Researcher: The target is a bacteriophage protein, and the sequence may cover only one domain of it.

Target sequence: MSTIVYGILSESGLVALRGEPVEIENNAGMTFGIHCNARKRPDDEQRFVVTNIETGMRAGWGATRDAAIASARQRVRDAIKRGTLARTLEAGIKTRDEILTRRDNAVMEGAA

Starting antibody, heavy-chain then light-chain variable domain, each numbered sequentially: VH: EVQLVESGGGLVQPGGSLRLSCAASGFTFSKAAMSWVRQAPGKGLEWVSVINFDGESNYADSVKGRFTISRHNSKNTLYLQMNSLRAEDTAVYYCARKQRLSFVWGQGTTVTVSS VL: DIVMTQSPSFLSASVGDRVTITCRASQGVSRVRLAWYQQKPGKAPKLLIYAATLLESGVPSRFSGSGSGTEFTLTISSLQPEDFATYYCQQWNVHLRWTFGQGTKLEIK

In silico complex, binder last:
């Protein structure tokens, strides 16, 4: 229905992109967006990517929209069954914070 | 567009009961966690309860054992059953939902517990 | 539970002043989990800042957020008459349990 803007985590920080919201059942308050990477070939296994918005990290992917969503749903479901979803999310959030802190420090030093 | 509309507030005597409702729209209600937050007159915000998509629930210590959060997914409705009400439960009650990195709030419904 | 403590609890300032409100957490809080709200009497809280530093749509650019770890700051660069309100910080955790600071009431002299 609607387009949303969210960040993908890279080593240099968050890269903004436009995608669509995807609702995936979970017990950790995770939210998701899906986008199509138009630069990939139509049959590329990473043509569609589901991103966890809280971390900016990939949650699933596939050559089609439905395949990417199914991939993310299954990975989340498996983590719930293992009892590791909250710990995995916390680790990703911590990594996000660390990368953003490094970028902030580099910008301050460059500005000096 | 996400909308949350609370109802069911009113005047009730101590020891009484009241059930609040929150009508939800603009998202897949059955997949979302839903929360209640309250604010006593002249006081700050206090988290009350959450219910997850699977019905698993948690409560603030101040209401545990007296309040019950529940959901009716086919009606897109969140409930808060409040029993053994006390004067300190007097507040505006908001339902809320996490939307990505932020939260969407309703306008609130007022509960007054007074003799 | 993480305790969020705001300072000051009450602040009186003039139009045009730079205002700083601090929120201290009893444990480290990741930036993505921290938000700031503005609330005017009789109204529901309005989101100003999410993920510690990101401005909500429609919020004037004079508002900004900063901080990490246990200390976070909301800044109003040039106070306007409509900024008279109570301000709250909030954190959330992965179990969807929330805590709020006690609030900072900002009055205009």
């Amino acid at each position: 229905m609607s387009t949303i803007v969210y960040g993908i985590l890279s080593e240099s920080g968050l890269v903004a992109l436009r995608g669509e919201p995807v609702e995936i059942e979970n017990n950790a308050g995770m939210t998701f967006g899906i986008h199509c990477n138009a630069r990939k070939r139509p049959d590329d296994e990473q043509r569609f990517v589901v991103t966890n918005i809280e971390t900016g990290m990939r949650a699933g992917w596939g050559a089609t929209r439905d395949a990417a969503i199914a991939s993310a749903r299954q990975r989340v479901r498996d983590a719930i069954k293992r009892g590791t979803l909250a710990r995995t999310l916390e680790a990703g959030i911590k990594t996000r914070d660390e990368i953003l802190t490094r970028r902030d420090n580099a910008v301050m030093e460059g500005a000096a | 567009e996400v909308q949350l509309v609370e109802s069911g507030g009113g005047l009730v005597q101590p020891g009484g009961s009241l059930r609040l409702s929150c009508a939800a729209s603009g998202f897949t209600f059955s997949k979302a966690a839903m929360s209640w937050v309250r604010q006593a007159p002249g006081k700050g915000l206090e988290w009350v309860s959450v219910i997850n998509f699977d019905g698993e629930s948690n409560y603030a210590d101040s209401v545990k054992g007296r309040f019950t959060i529940s959901r009716h997914n086919s009606k897109n409705t969140l409930y808060l059953q409040m029993n053994s009400l006390r004067a300190e439960d007097t507040a505006v009650y908001y339902c809320a939902r996490k939307q990505r990195l932020s939260f969407v709030w309703g306008q609130g419904t007022t509960v007054t517990v007074s003799s | 539970d993480i305790v969020m403590t705001q300072s000051p609890s009450f602040l009186s300032a003039s139009v045009g002043d730079r205002v700083t409100i601090t929120c201290r957490a009893s444990q480290g809080v990741s930036r993505v989990r921290l938000a700031w709200y503005q609330q005017k009497p009789g109204k529901a809280p309005k989101l100003l800042i999410y993920a510690a530093t990101l401005l909500e749509s429609g919020v004037p650019s004079r508002f900004s957020g900063s901080g990490s770890g246990t200390e976070f700051t909301l800044t109003i660069s040039s106070l306007q008459p409509e900024d008279f309100a109570t301000y709250y910080c909030q954190q959330w955790n992965v179990h969807l349990r929330w805590t709020f600071g006690q609030g900072t009431k900002l009055e205009i002299k």

Every structure and every outcome discussed here is computed; no binding has been measured.

Researcher: Take heavy-chain Arg100, in CDR-H3. Is the Arg100 to Glu variant a stronger binder than the starting design?

Modeller: No, it is predicted to be far weaker, so the starting design remains the best design so far. There, Arg100 lies against the target's Ile4 and Ile53. With glutamate, the model cannot place the antibody reliably, so there are no new contacts to read. One plausible reason is that a shorter, negatively charged side chain is a poorer neighbour for two isoleucines than arginine's long chain.

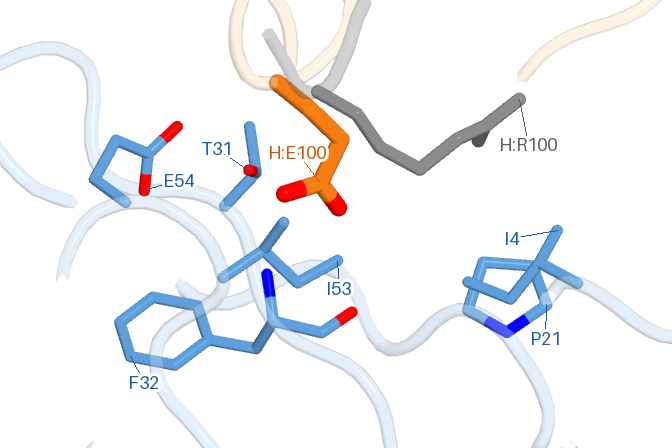
Heavy-chain Arg100 to Glu laid onto the earlier design's pose, with the old side chain in gray, the new one in orange and target residues including Ile4 and Ile53 in blue. Only one of the repeated predictions is pictured each time, with dashes for its possible hydrogen bonds; some don't hold up in repeat predictions, and the text doesn't count them.

Researcher: Next is heavy-chain Asn52, in CDR-H2. What happens to binding of the target when the binder carries Asn52 to Gln?

Modeller: Binding probably improves, and this candidate becomes the best design so far. Asparagine touches the target's Asn27, and so does glutamine, which is also a polar amide but one carbon longer. That extra reach may help. Elsewhere, heavy-chain Phe53 gains contact with the target's Ile80 and light-chain Ser30 gains a hydrogen bond to Asp97, while light-chain Arg31 gives up its hydrogen bonds to Asp97 and Thr101.

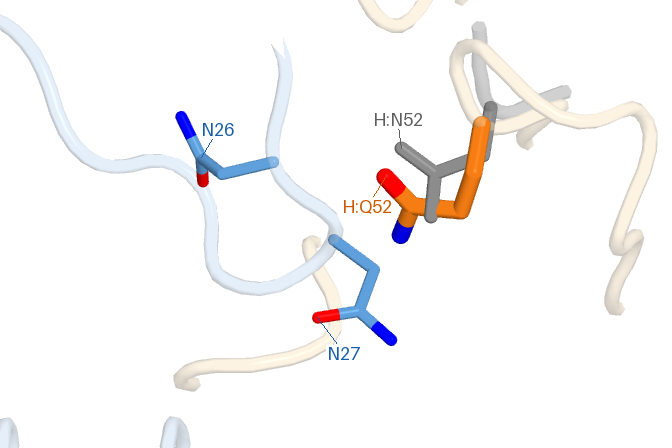
Heavy-chain Asn52 to Gln beside the target's Asn26 and Asn27.

Researcher: Keeping Gln52, look at light-chain Ser30, in CDR-L1. Does Ser30 to Gly improve complementarity at the interface with the target?

Modeller: No, predicted binding is about unchanged, and serine stays. Ser30 hydrogen-bonds to the target's Asp97; glycine, with no side chain, only grazes Ile93 and Asp97. Light-chain Arg31 picks up new hydrogen bonds to Asp97, which may offset that loss. The model also drops salt bridges from heavy-chain Arg97 to Glu23 and from light-chain Arg33 to Glu90, so the balance is hard to read from contacts alone.

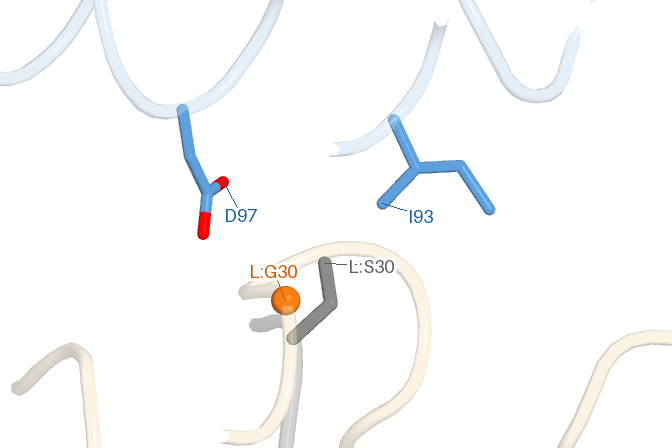
Light-chain Ser30 to Gly near the target's Ile93 and Asp97.

Researcher: Heavy-chain Leu101 sits in CDR-H3. Is Leu101 to Ala likely to strengthen binding?

Modeller: No, it probably weakens it, and leucine is retained. Leu101 rests on the target's Ile53 and Glu54. Alanine loses Ile53 and makes only slight contact with Thr31 and Glu54. The likely cause is lost hydrophobic surface. New hydrogen bonds from heavy-chain Arg100 to Thr31 and from light-chain Arg31 to Thr101 do not rescue the prediction.

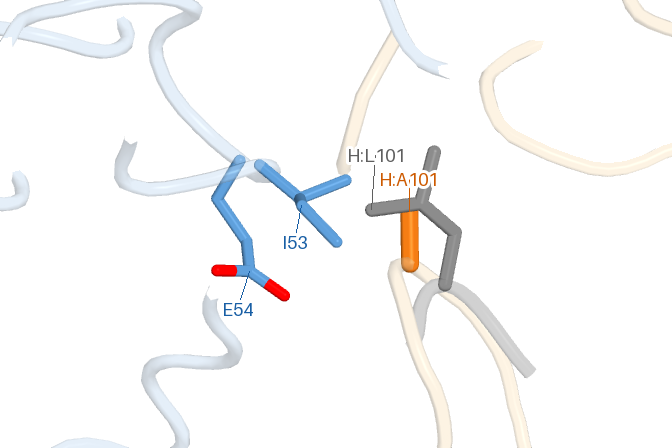
Heavy-chain Leu101 to Ala against the target's Ile53 and Glu54.

Researcher: Please excuse the basic question, but what does light-chain Val94 to Leu, in CDR-L3, do to affinity for the target?

Modeller: It reduces it, according to the prediction, so valine remains. Val94 nestles against the target's Ala28, Ala86 and Leu89. Leucine keeps Ala86 and Leu89 but trades Ala28 for Glu90, and heavy-chain Phe53 loses Ile80. The larger side chain may simply fit this spot less well, since it exchanges a nonpolar neighbour for a charged one.

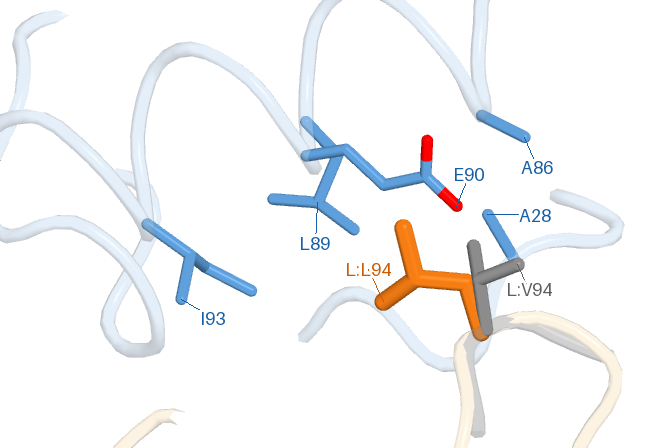
Light-chain Val94 to Leu among the target's Ala28, Ala86, Leu89 and Glu90.

Researcher: Return to heavy-chain position 52, now glutamine. Rate Gln52 to Thr as a modification to the binder's binding.

Modeller: Harmful, most likely, and by a large margin; glutamine stays. Gln52 covers the target's Asn27, whereas the threonine candidate has no dependable predicted placement. Threonine is polar too, but it is shorter and lacks the amide shared by asparagine and glutamine. That difference may matter beside Asn27, though without a trustworthy pose it remains a guess.

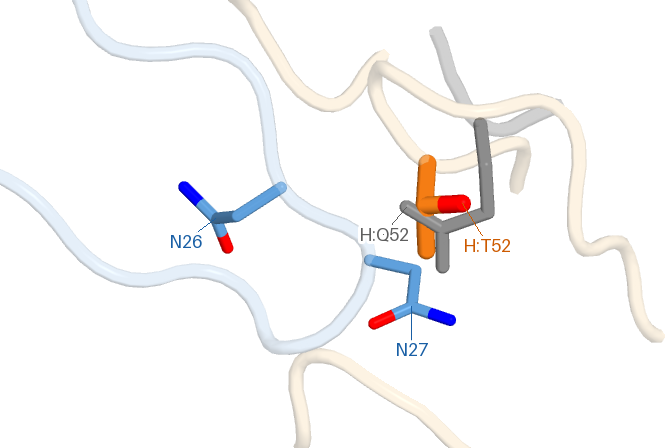
Heavy-chain Gln52 to Thr laid onto the earlier design's pose, near the target's Asn26 and Asn27.

Researcher: Light-chain Arg33 is in CDR-L1. Is the Arg33 to Tyr variant a stronger binder than the best design so far?

Modeller: No, it is predicted to be far weaker, and arginine is kept. Arg33 forms a salt bridge with the target's Glu90. Tyrosine instead lies against Glu54 and Ile93, gaining contact area but carrying no positive charge. Losing the charge pairing with Glu90 is the likeliest explanation.

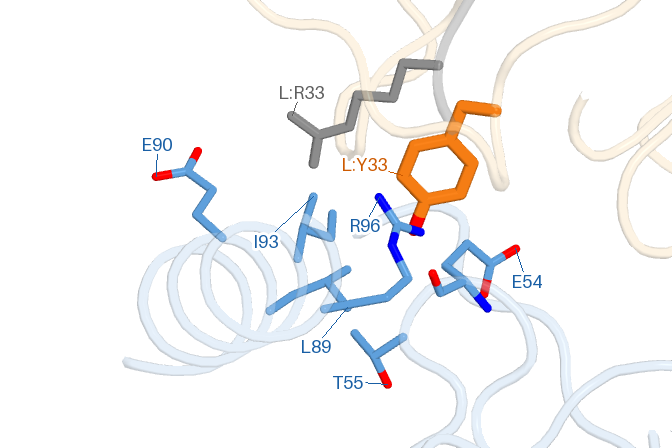
Light-chain Arg33 to Tyr, with the target's Glu54, Glu90 and Ile93.

Researcher: Back at heavy-chain position 101, what happens to binding of the target when the binder carries Leu101 to Glu?

Modeller: Binding probably deteriorates, so leucine holds its place. Glutamate still touches the target's Ile53 and gains a salt bridge with Arg96, but its contact with Glu54 goes. Heavy-chain Arg97 also loses its salt bridge with Glu23. A negative charge is probably unwelcome beside Ile53 and the like-charged Glu54, and the new pairing with Arg96 does not make up for it in the prediction.

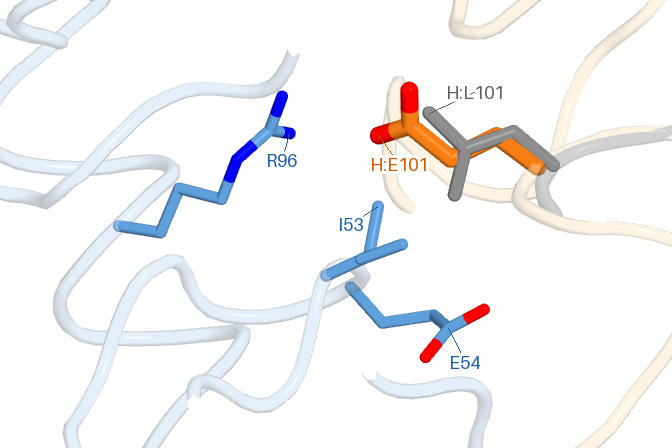
Heavy-chain Leu101 to Glu near the target's Ile53, Glu54 and Arg96.

Researcher: Heavy-chain Thr28 belongs to CDR-H1. Does Thr28 to Arg improve complementarity at the interface with the target?

Modeller: No, predicted binding is about the same, and threonine stays. In the best design so far, the backbone of Thr28 hydrogen-bonds to the target's Glu23. Arginine's side chain lies against Glu23 instead, without that hydrogen bond. One favourable contact seems to replace another; placing a positive charge near an acidic residue brings no predicted gain here.

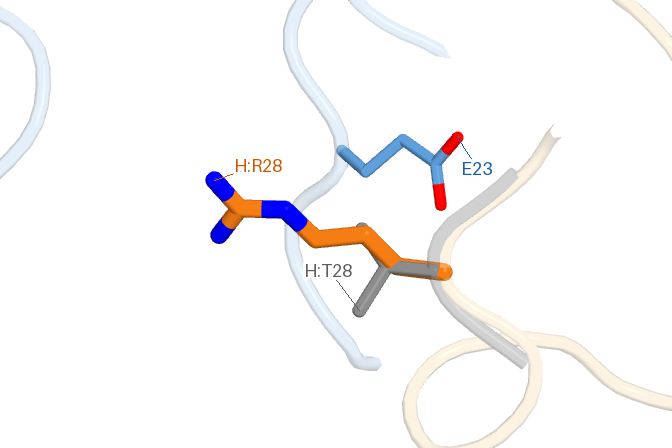
Heavy-chain Thr28 to Arg beside the target's Glu23.

Researcher: Consider heavy-chain Phe53, in CDR-H2. Is Phe53 to Met likely to strengthen binding?

Modeller: No, it probably weakens it severely, and phenylalanine remains. Phe53 spans the target's Glu25, Asn26 and Ile80. For methionine, the model gives no pose firm enough to interpret. Methionine is hydrophobic but flexible and not aromatic, so the flat, rigid ring may be what this position needs.

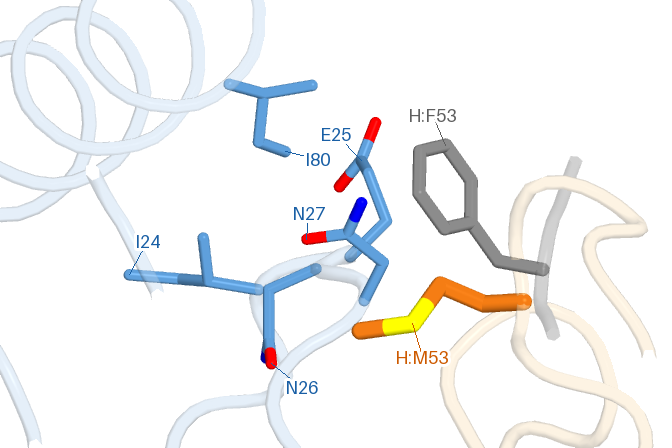
Heavy-chain Phe53 to Met laid onto the earlier design's pose, near the target's Glu25, Asn26 and Ile80.

Researcher: An aromatic side chain could also go at heavy-chain position 101. Please excuse another basic question, but what does Leu101 to Phe do to affinity for the target?

Modeller: It leaves it roughly alone, by prediction, and leucine is kept. Phenylalanine rests on the same two target residues, Ile53 and Glu54, consistent with both being large hydrophobic side chains. Around it, heavy-chain Thr28 gains a hydrogen bond to Glu23, while heavy-chain Arg97 loses its salt bridge there and light-chain Val32 loses contact with Glu54.

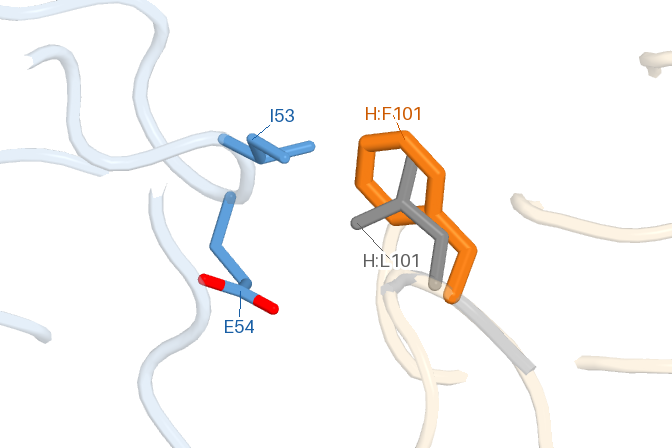
Heavy-chain Leu101 to Phe against the target's Ile53 and Glu54.

Researcher: Now a smaller hydrophobic group at the same place. Rate heavy-chain Leu101 to Val as a modification to the binder's binding.

Modeller: Harmful, most likely, and strongly so; leucine stays. Valine keeps the target's Glu54 but loses Ile53, and light-chain Trp92 newly touches Glu54. Reduced hydrophobic reach may contribute. Yet the still smaller alanine is predicted to do less damage, so the contacts do not explain why the drop is this large.

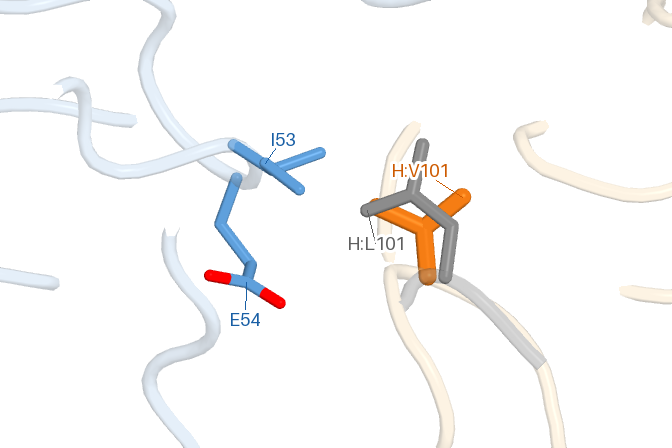
Heavy-chain Leu101 to Val near the target's Ile53 and Glu54.

Researcher: Light-chain Leu96 is in CDR-L3. Is the Leu96 to Ile variant a stronger binder than the best design so far?

Modeller: No, it is predicted to be weaker, and leucine remains. Both side chains touch the target's Gly29, and they are equal in size, differing only in branching. Heavy-chain Phe53 loses Ile80 and heavy-chain Lys98 loses its packing against Gly29, while light-chain Arg31 gains hydrogen bonds and a salt bridge to Asp97. The altered shape may disturb its surroundings, but the contact at position 96 itself does not show why.

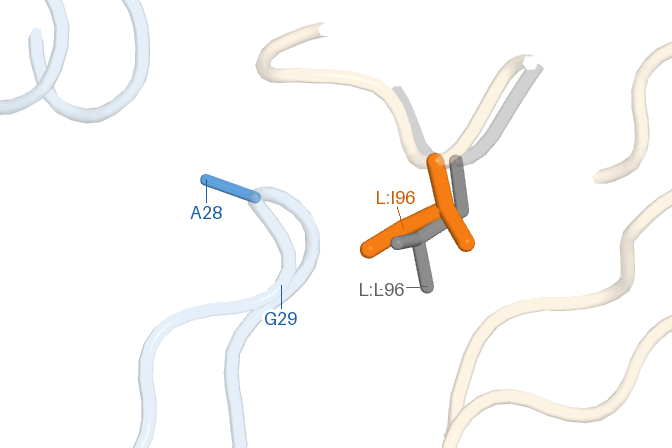
Light-chain Leu96 to Ile beside the target's Ala28 and Gly29.

Researcher: At heavy-chain position 53 again, what happens to binding of the target when the binder carries Phe53 to Val?

Modeller: Binding probably deteriorates, so phenylalanine is retained. Valine reaches only the target's Glu25, giving up Asn26 and Ile80. Nearby, Gln52 loses Asn27, and both Thr28 and Arg97 lose their bonds to Glu23. The small side chain probably covers too little surface.

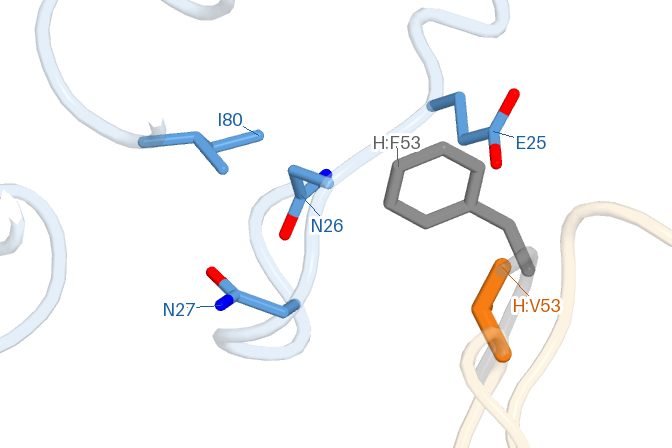
Heavy-chain Phe53 to Val near the target's Glu25, Asn26 and Ile80.

Researcher: Light-chain Leu54, in CDR-L2, has no steady contact with the target. Does Leu54 to Phe improve complementarity at the interface?

Modeller: Yes, binding is predicted to improve, and this candidate, which also carries Gln52, becomes the best design so far. Phenylalanine only brushes the target's Leu14 and Arg96. Heavy-chain Thr28 gains a hydrogen bond to Glu23, while heavy-chain Arg97 loses its salt bridge there and light-chain Ser30 loses its hydrogen bond to Asp97. A larger aromatic surface might help at this edge, but the contacts do not clearly account for the gain.

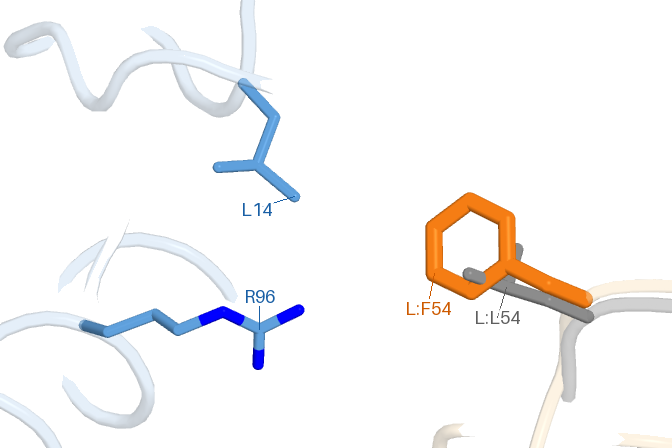
Light-chain Leu54 to Phe near the target's Leu14 and Arg96.

Researcher: Which design finishes best, and what does this target want from a binder?

Modeller: The best overall carries heavy-chain Asn52 to Gln and light-chain Leu54 to Phe, and is predicted to bind far better than the starting design.

Final design, heavy-chain then light-chain: VH: EVQLVESGGGLVQPGGSLRLSCAASGFTFSKAAMSWVRQAPGKGLEWVSVIQFDGESNYADSVKGRFTISRHNSKNTLYLQMNSLRAEDTAVYYCARKQRLSFVWGQGTTVTVSS VL: DIVMTQSPSFLSASVGDRVTITCRASQGVSRVRLAWYQQKPGKAPKLLIYAATFLESGVPSRFSGSGSGTEFTLTISSLQPEDFATYYCQQWNVHLRWTFGQGTKLEIK

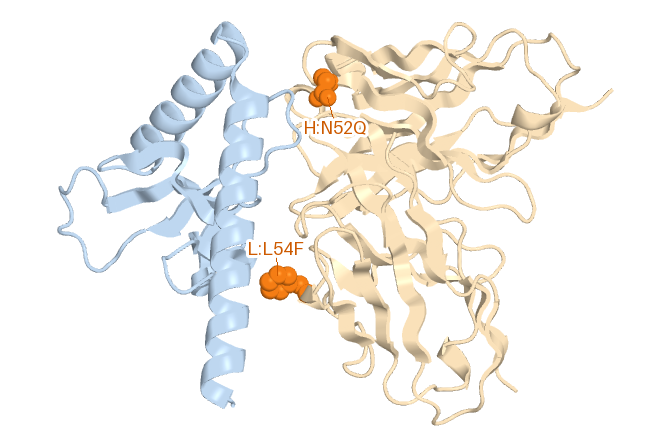
The whole final complex, with the target in pale blue, the binder in pale orange and the substituted side chains as orange spheres.

Researcher: What should a designer carry away?

Modeller: The predictions favor positive charge facing the target's acidic residues. Light-chain Arg33 pairs with Glu90, and replacing it with tyrosine is costly. Heavy-chain Lys98 and light-chain Arg31 pair with Glu54 and Asp104, though neither was varied. Heavy-chain Arg100 should not become glutamate.

Around these charges, the predictions favor well-fitted hydrophobic groups. Heavy-chain 53 wants phenylalanine, not methionine or valine. Heavy-chain 101 wants leucine or phenylalanine; alanine, valine and glutamate all do worse. Light-chain 94 and 96 favor the original valine and leucine over leucine and isoleucine.

Heavy-chain 52 favors glutamine beside Asn27, with threonine a poor substitute. Phenylalanine at light-chain 54 is favored for reasons that remain unclear. Heavy-chain 28 and light-chain 30 look tolerant of the single change tried at each.